The target is Fumarase D from Serratia.

Target sequence: MIDYSLYGLNENDVDEYRTQICCLIGKSVIQVLSSNKPISKQNLISYLLHEVERQSDDYFQKLYRAAIEVIGVNGR

Starting antibody Fv, with its heavy (HC) and light (LC) chains each numbered sequentially: VH: QVQLVQSGAEVKKPGSSVKVSCKASGGTFSRYSYHWVRQAPGQGLEWIGRINPKNGDTNYNQKFKGRATITADKSTSTAYMELSSLRSEDTAVYYCARPFSPGLDWFGYWGQGTLVTVSS VL: QIQLTQSPSSLSASVGDRVTITCSASSSNRPLYWYQQKPGKAPKAWIYYNVLLASGVPSRFSGSGSGTDYTLTISSLQPEDFATYYCQQDYRGISTFGGGTKVEIK

Predicted starting complex, target first:
């Protein structure tokens, strides 16, 4: 279970955060596979770190941080 | 190219205060958090605190709460750390640092360090 | 408050040796980062999210581990690798460093 308060996300909107974070992780999987790279913590996090540089909205930066850290803690 | 340039070395007496500056260039200042870390001679790294310049939110190591004040000036792209009630054990090199990526809190870029010497 | 315990605090090794440094966290579920520091210099980001090498870090370095136990490994020690290595984590805006591991020439 993700503790969204770690990322400064309001606990009242948990279903929305979970959906958005799952979409970001899923997008990273699609992009890594489309680049003919294996699914790994390294490849997923590298992609997401690249994408967060384009985010100017604080809300999306927090969602990217959550996605990256879920992978960083749990991935291999 | 991201660069963090700190103010020069300081010699201070016990009981006084010091304010160290960290001027950032090569990116949008307010997008990143700025951290302060110190290292006493022969010792390890000790985190002091951080600031988010966009909204002014700060976090401090409990050891320094009440003595350390971290601020940021968006108009000059400069972060500051002020330490009050100085003691000889506050003699250290003080570093500023920021992450590589916005919204994250680890230390991608580091300033050159500022030696603060506290002696009578 | 997270506690990070590095071991050993120092080690002596020869060029070509395999070196392993450990970092134990008091609690789990946080990413771990590694920094290299040479005397008189600022630290450098070295490994992030316990496995990703920062730009310019040689491939002889690797990070591994999960939960509370993490390692930094140098597969074949080179002269430029003699430095102090620090681990770091953050939790709710508070960062903590390990005590450091100094790698010295034997």
């Amino acid at each position: 279970m993700i503790d969204y308060s770690l990322y400064g996300l309001n606990e009242n909107d948990v279903d929305e955060y979970r959906t958005q974070i799952c979409c970001l992780i899923g997008k990273s999987v699609i992009q890594v596979l489309s680049s003919n790279k294996p699914i790994s913590k390294q490849n997923l996090i590298s992609y997401l770190l690249h994408e967060v540089e384009r985010q100017s909205d604080d809300y999306f930066q927090k969602l990217y941080r959550a996605a990256i850290e879920v992978i960083g803690v749990n991935g291999r | 190219q991201v660069q963090l340039v700190q103010s020069g070395a300081e010699v201070k007496k016990p009981g006084s205060s010091v304010k160290v500056s960290c001027k950032a260039s090569g990116g949008t200042f307010s997008r990143y958090s700025y951290h302060w870390v110190r290292q006493a001679p022969g010792q390890g790294l000790e985190w002091i605190g951080r600031i988010n310049p966009k909204n002014g939110d700060t976090n401090y190591n409990q050891k320094f709460k009440g003595r350390a004040t971290i601020t940021a000036d968006k108009s000059t792209s400069t972060a500051y750390m002020e330490l009050s009630s100085l003691r000889s054990e506050d003699t250290a090199v003080y570093y500023c640092a920021r992450p590589f990526s916005p919204g994250l809190d680890w230390f991608g870029y580091w300033g050159q360090g500022t030696l603060v010497t506290v002696s009578s | 408050q997270i506690q990070l315990t590095q071991s050993p605090s120092s080690l002596s090794a020869s060029v070509g040796d395999r070196v392993t440094i450990t970092c134990s966290a008091s609690s789990s579920n946080r990413p771990l980062y590694w920094y290299q520091q040479k005397p008189g210099k600022a630290p450098k980001a070295w490994i992030y999210y316990n496995v990703l090498l920062a730009s310019g870090v040689p491939s002889r370095f690797s990070g591994s581990g999960s939960g509370t136990d993490y390692t930094l490994t140098i597969s074949s020690l080179q002269p430029e690798d003699f430095a102090t290595y620090y681990c770091q984590q953050d939790y709710r805006g508070i960062s903590t460093f390990g005590g450091g591991t100094k790698v010295e020439i034997k």

Nothing here is measured in a lab; the structures and effects on binding are all model predictions.

## Trial 1

What does LC R30K+Y48F+D90S do?

Prediction: It is expected to hurt badly. LC R30 and D90 give up salt bridges to target E69 and R65, respectively, and LC F48 loses the tyrosine's contact with target L49. The missing charge pairs are a likely cause.

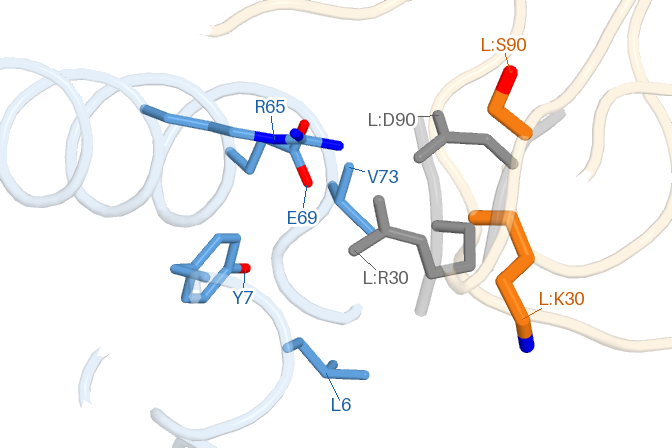
LC R30K+D90S near target R65, E69 and V73, with old side chains gray, new ones orange and target residues blue. Only one of the repeated predictions is pictured each time, with dashes for its possible hydrogen bonds; some don't hold up in repeat predictions, and the text doesn't count them.

## Trial 2

How does HC F100L + LC N50Y fare?

Prediction: This design is predicted to bind more weakly. HC position 100 only grazes target E53 either way, while LC Y50 adds packing against target G72 and V73. The contacts don't explain the setback.

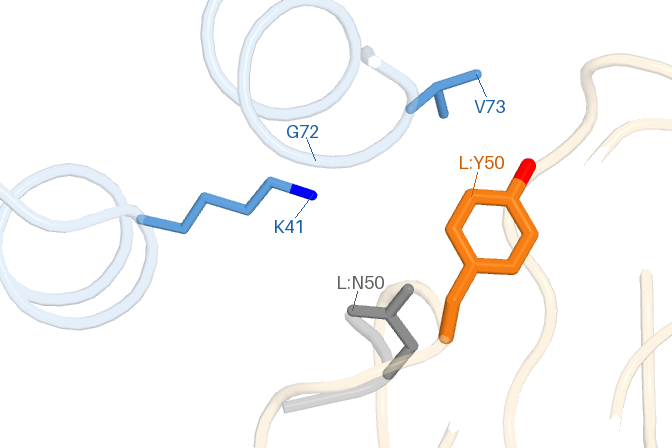
LC N50Y beside target K41, G72 and V73.

## Trial 3

What about HC N52Y+G103A?

Prediction: The pair is expected to help, and joins the parent sequence. HC N52 has no stable partner, whereas the longer tyrosine hydrogen-bonds to target D58 and Q61. HC A103 rests against target V52 and R65, and the backbone hydrogen bond to R65 passes from HC G103 to P102. Either edit could supply the gain.

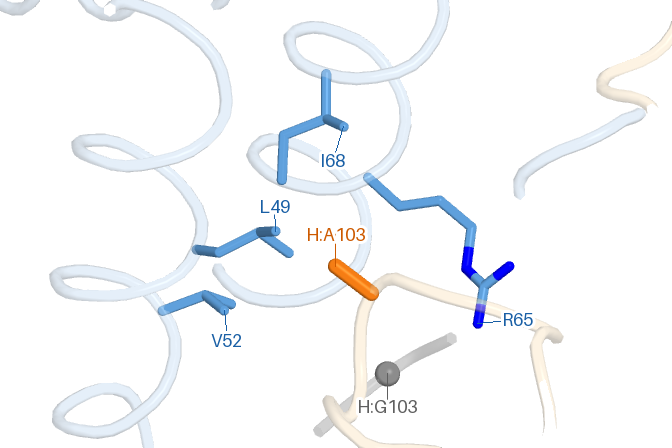
HC G103A near target V52 and R65, with the old binder laid onto the new pose.

## Trial 4

What happens with HC R31H + LC R92M?

Prediction: The edits are predicted to be harmful. HC H31 touches target S56 but lacks arginine's salt bridge to target E53 and hydrogen bonds to the backbone of V52, E53 and Q55. LC M92 still meets target L6, without the salt bridge to D3 or hydrogen bond to S5. Packing apparently falls short of replacing these polar links.

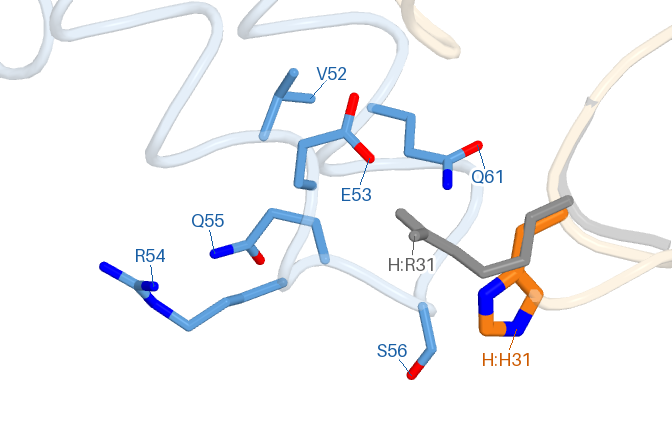
HC R31H alongside target V52, E53, Q55 and S56.

## Trial 5

How does HC L104E + LC Y49H compare?

Prediction: It is expected to hurt greatly. In the parent sequence, HC L104 contacts target L49, and LC Y49 covers target I45, I68, E69 and G72. The variant cannot be placed reliably, so its contacts are unknown, but more polar side chains may suit this largely hydrophobic surface poorly.

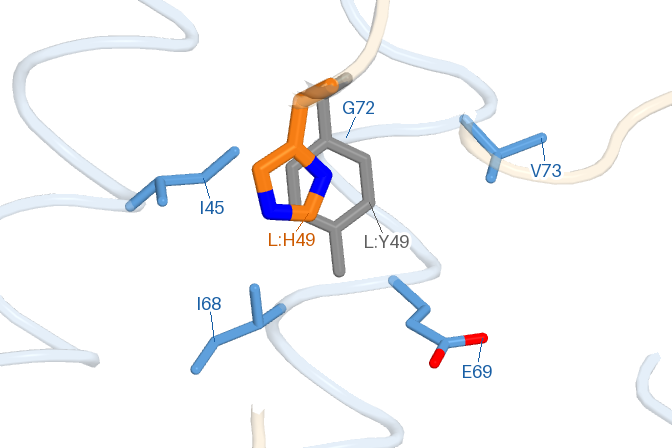
LC Y49H, overlaid on the earlier design's pose, near target I45, I68 and E69.

## Trial 6

What comes of HC S101M + LC Y91N?

Prediction: The design is predicted to bind far more weakly. HC M101 adds packing with target L49, V52 and E53, but HC R31 loses contacts with the latter two. LC N91 nearly lets go of target L6. Methionine may be crowding a useful neighbor.

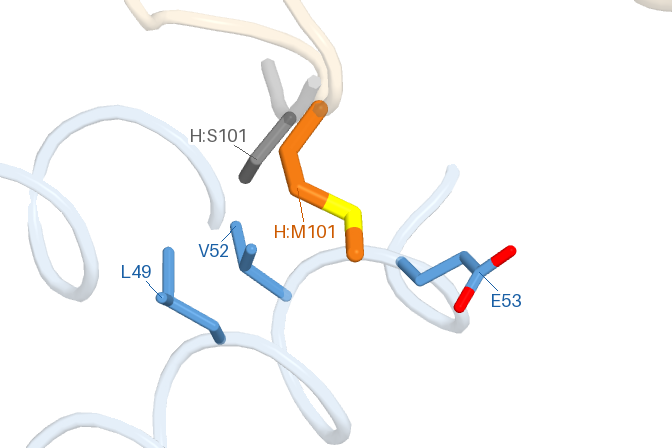
HC S101M beside target L49, V52 and E53.

## Trial 7

And HC S101L+D105Q + LC Y49S?

Prediction: This set is predicted to be very harmful. It removes the HC D105 charge that pairs with target R65 and the LC Y49 ring lying over target I45 and I68, while enlarging HC S101. Any of these could matter; no trustworthy pose emerges to show the new contacts.

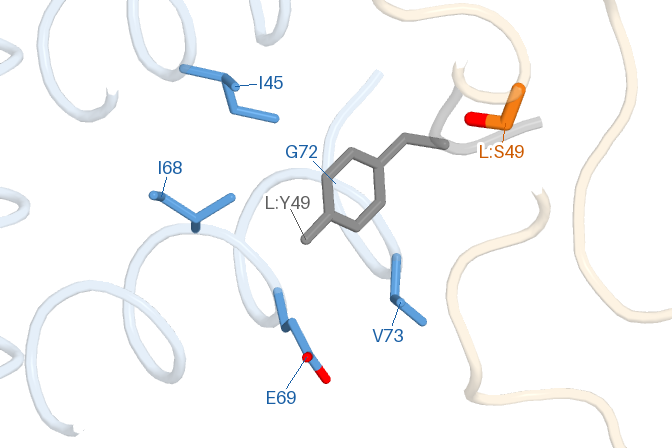
LC Y49S with target I45, I68, E69 and G72.

## Trial 8

Where does HC R31I+Y52F + LC R92G lead?

Prediction: Much weaker binding is expected. HC I31 touches target E53, but its side chain cannot hydrogen-bond to the target backbone. HC F52, lacking a hydroxyl, drops the bonds to target D58 and Q61, and HC K54 loses D58 too. LC G92 gives up the links to target D3 and S5.

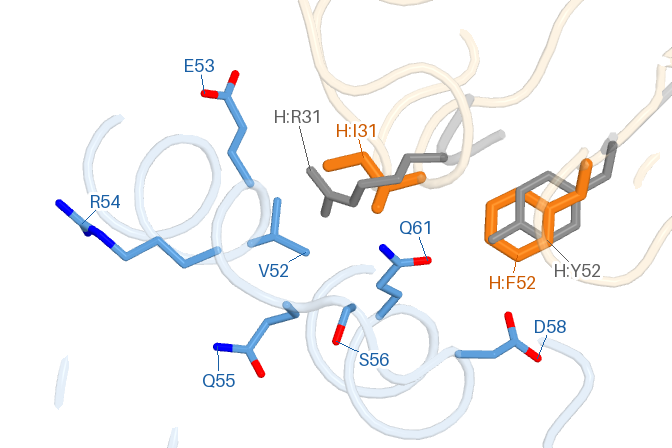
HC R31I+Y52F near target E53, Q55, D58 and Q61.

## Trial 9

What does HC S33N + LC R92Y do?

Prediction: It is predicted to be helpful, and both edits carry forward. LC Y92 trades arginine's polar links to target D3 and S5 for packing across L6 and Y7, while HC N33 merely brushes target R65. An aromatic ring seems to suit this patch, though its effect isn't isolated.

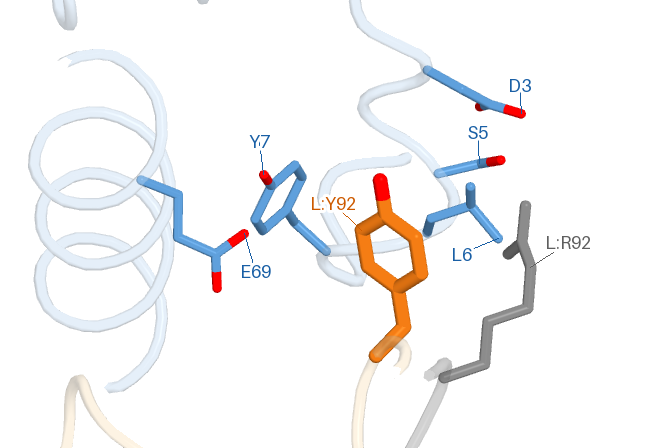
LC R92Y among target D3, S5, L6 and Y7.

## Trial 10

How about HC Y52H+S101F + LC Y92V?

Prediction: These edits are expected to hurt. HC H52 loses the hydrogen bonds to target D58 and Q61. HC F101 leans on target L49 and E53, while HC R31 loses bonds to the target backbone. LC V92 still contacts target L6 and Y7 and adds R65, so the HC edits look the likelier cause.

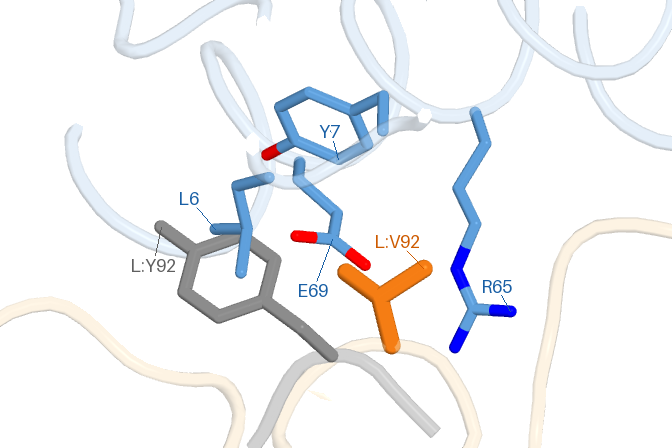
LC Y92V beside target L6, Y7 and R65.

## Trial 11

What follows from HC L104Y + LC Y49K+D90A?

Prediction: The variant is predicted to bind much more weakly. LC K49 swaps the ring's broad packing for a salt bridge to target E69, and LC R30 loses its own bridge there. HC Y104 retains target L49, and LC A90 has no lasting contact. Moving a salt bridge probably cannot repay the lost hydrophobic cover.

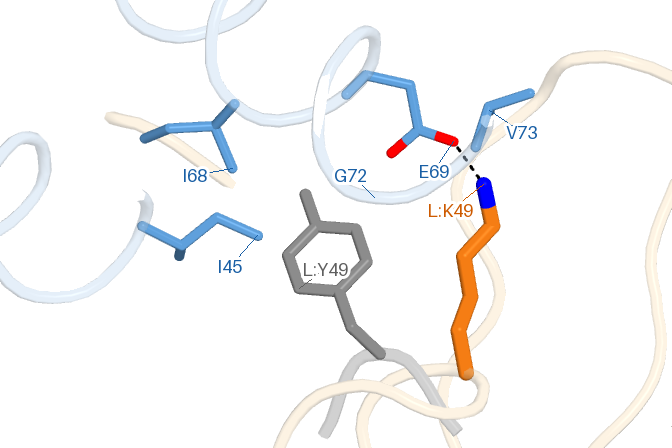
LC Y49K near target I45, I68 and E69.

## Trial 12

How does HC F100Y+L104V + LC V51D fare?

Prediction: It is predicted to bind more tightly, and becomes the parent sequence. LC D51 turns simple packing against target K41 into a salt bridge, and LC Y49 gains a backbone hydrogen bond to that lysine. HC Y100 still only skims target E53, and HC V104 eases off target L49. The charge pair is a plausible explanation, but the edits are tested together.

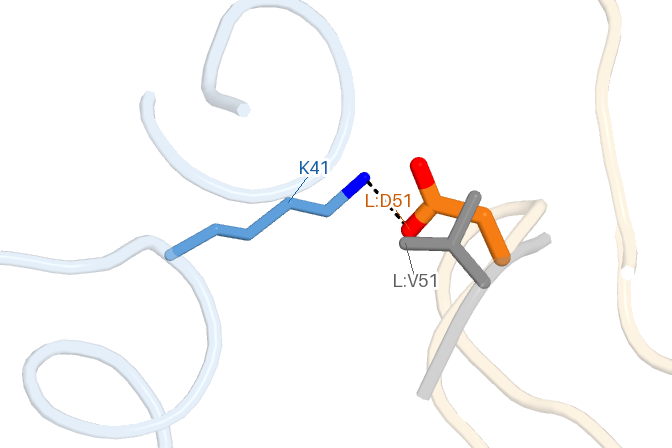
LC V51D next to target K41.

## Trial 13

What happens with HC Y100L + LC S95P?

Prediction: The pair is predicted to be harmless but no improvement, so the parent sequence stays. Neither position makes a firm target contact before or after. Tolerance of HC L100 here hints that LC N50Y is the problem in trial 2.

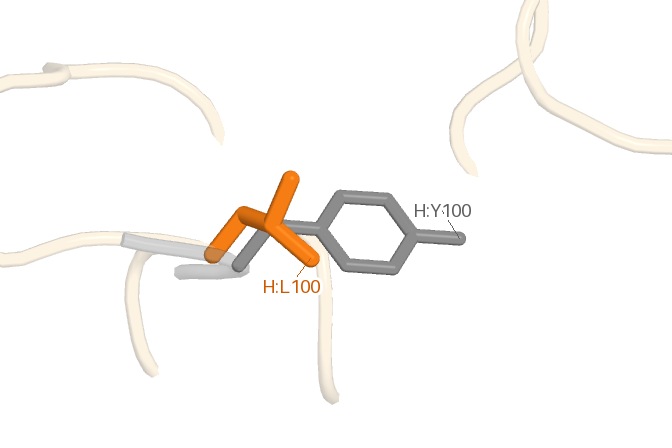
HC Y100L, with no target residue near enough to draw.

## Trial 14

What about HC S101M + LC R30L?

Prediction: It is expected to hurt severely. LC L30 loses arginine's salt bridge to target E69 and its contact with L6. HC M101 settles against target L49 and E53, while HC R31, Y32 and P102 lose hydrogen bonds to target V52, E53 and R65, respectively.

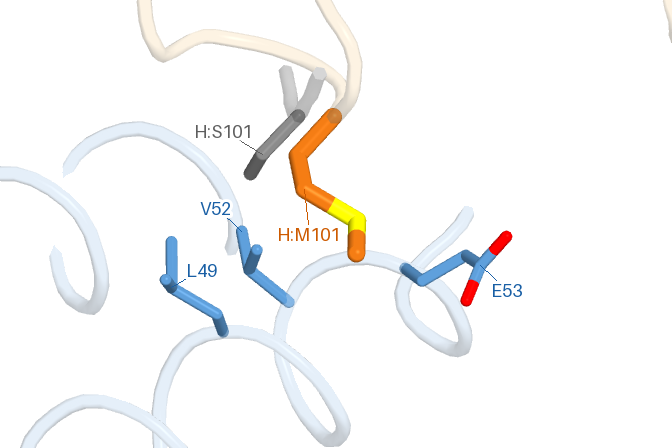
HC S101M with target L49, V52 and E53.

## Trial 15

How does LC P31H+D51K compare?

Prediction: The combination is predicted to be very harmful. LC K51 puts a positive charge beside target K41, probably replacing the salt bridge with repulsion. LC H31 keeps proline's contact with target E69 but not with V73.

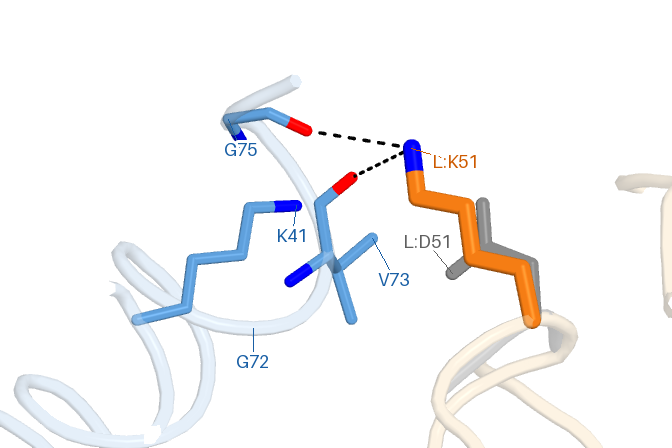
LC D51K near target K41, G72 and V73, with the old binder laid onto the new pose.

## Trial 16

What does HC S101Y + LC R30G do?

Prediction: Far weaker binding is expected. LC G30 gives up target E69 and L6. HC Y101 meets target L49 and E53, and the same hydrogen bonds disappear as in trial 14. Bulk at HC 101 looks disruptive, though it is never tried alone.

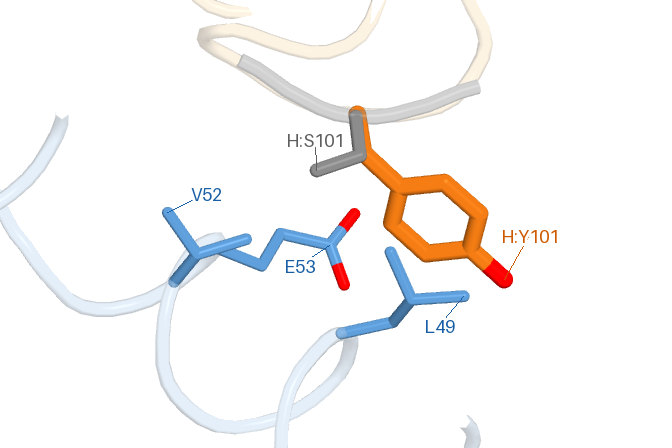
HC S101Y alongside target L49, V52 and E53.

## The resulting design

The best design, from trial 12, carries HC S33N+N52Y+F100Y+G103A+L104V and LC V51D+R92Y. It is predicted to bind far more tightly than the start, with a confidently modelled interface.

Final sequence: VH: QVQLVQSGAEVKKPGSSVKVSCKASGGTFSRYNYHWVRQAPGQGLEWIGRIYPKNGDTNYNQKFKGRATITADKSTSTAYMELSSLRSEDTAVYYCARPYSPAVDWFGYWGQGTLVTVSS VL: QIQLTQSPSSLSASVGDRVTITCSASSSNRPLYWYQQKPGKAPKAWIYYNDLLASGVPSRFSGSGSGTDYTLTISSLQPEDFATYYCQQDYYGISTFGGGTKVEIK

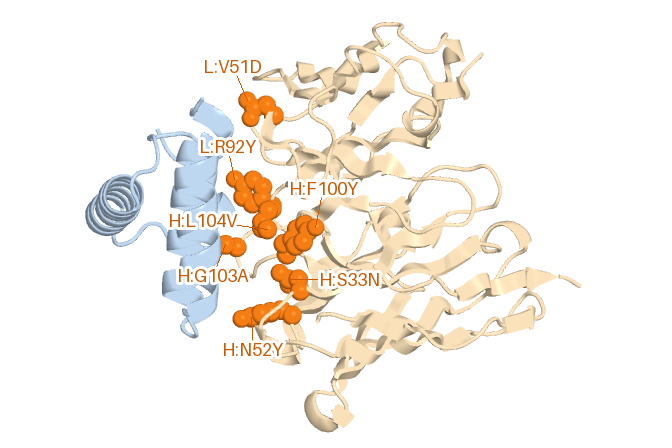
The whole final complex, with the target pale blue, the binder pale orange and side chains that differ from the start as orange spheres.

## What this target wants

The predictions favor complementary charges: LC D51 against target K41, LC R30 against target E69, HC D105 against target R65 and HC K54 against target D58. They also favor arginine at HC 31, which reaches the target backbone around E53.

Tyrosine appears to suit LC 49, covering target I45 and I68; HC 52, hydrogen-bonding to target D58; and LC 92, lying on target L6 while bonding to D3 and S5. A small alanine at HC 103 fits against target V52 and R65.

Because the edits come in groups, each preference is an inference. With that caution, the predictions favor keeping HC 101 small, avoiding positive charge at LC 51, and leaving LC R30, LC Y49 and HC R31 in place.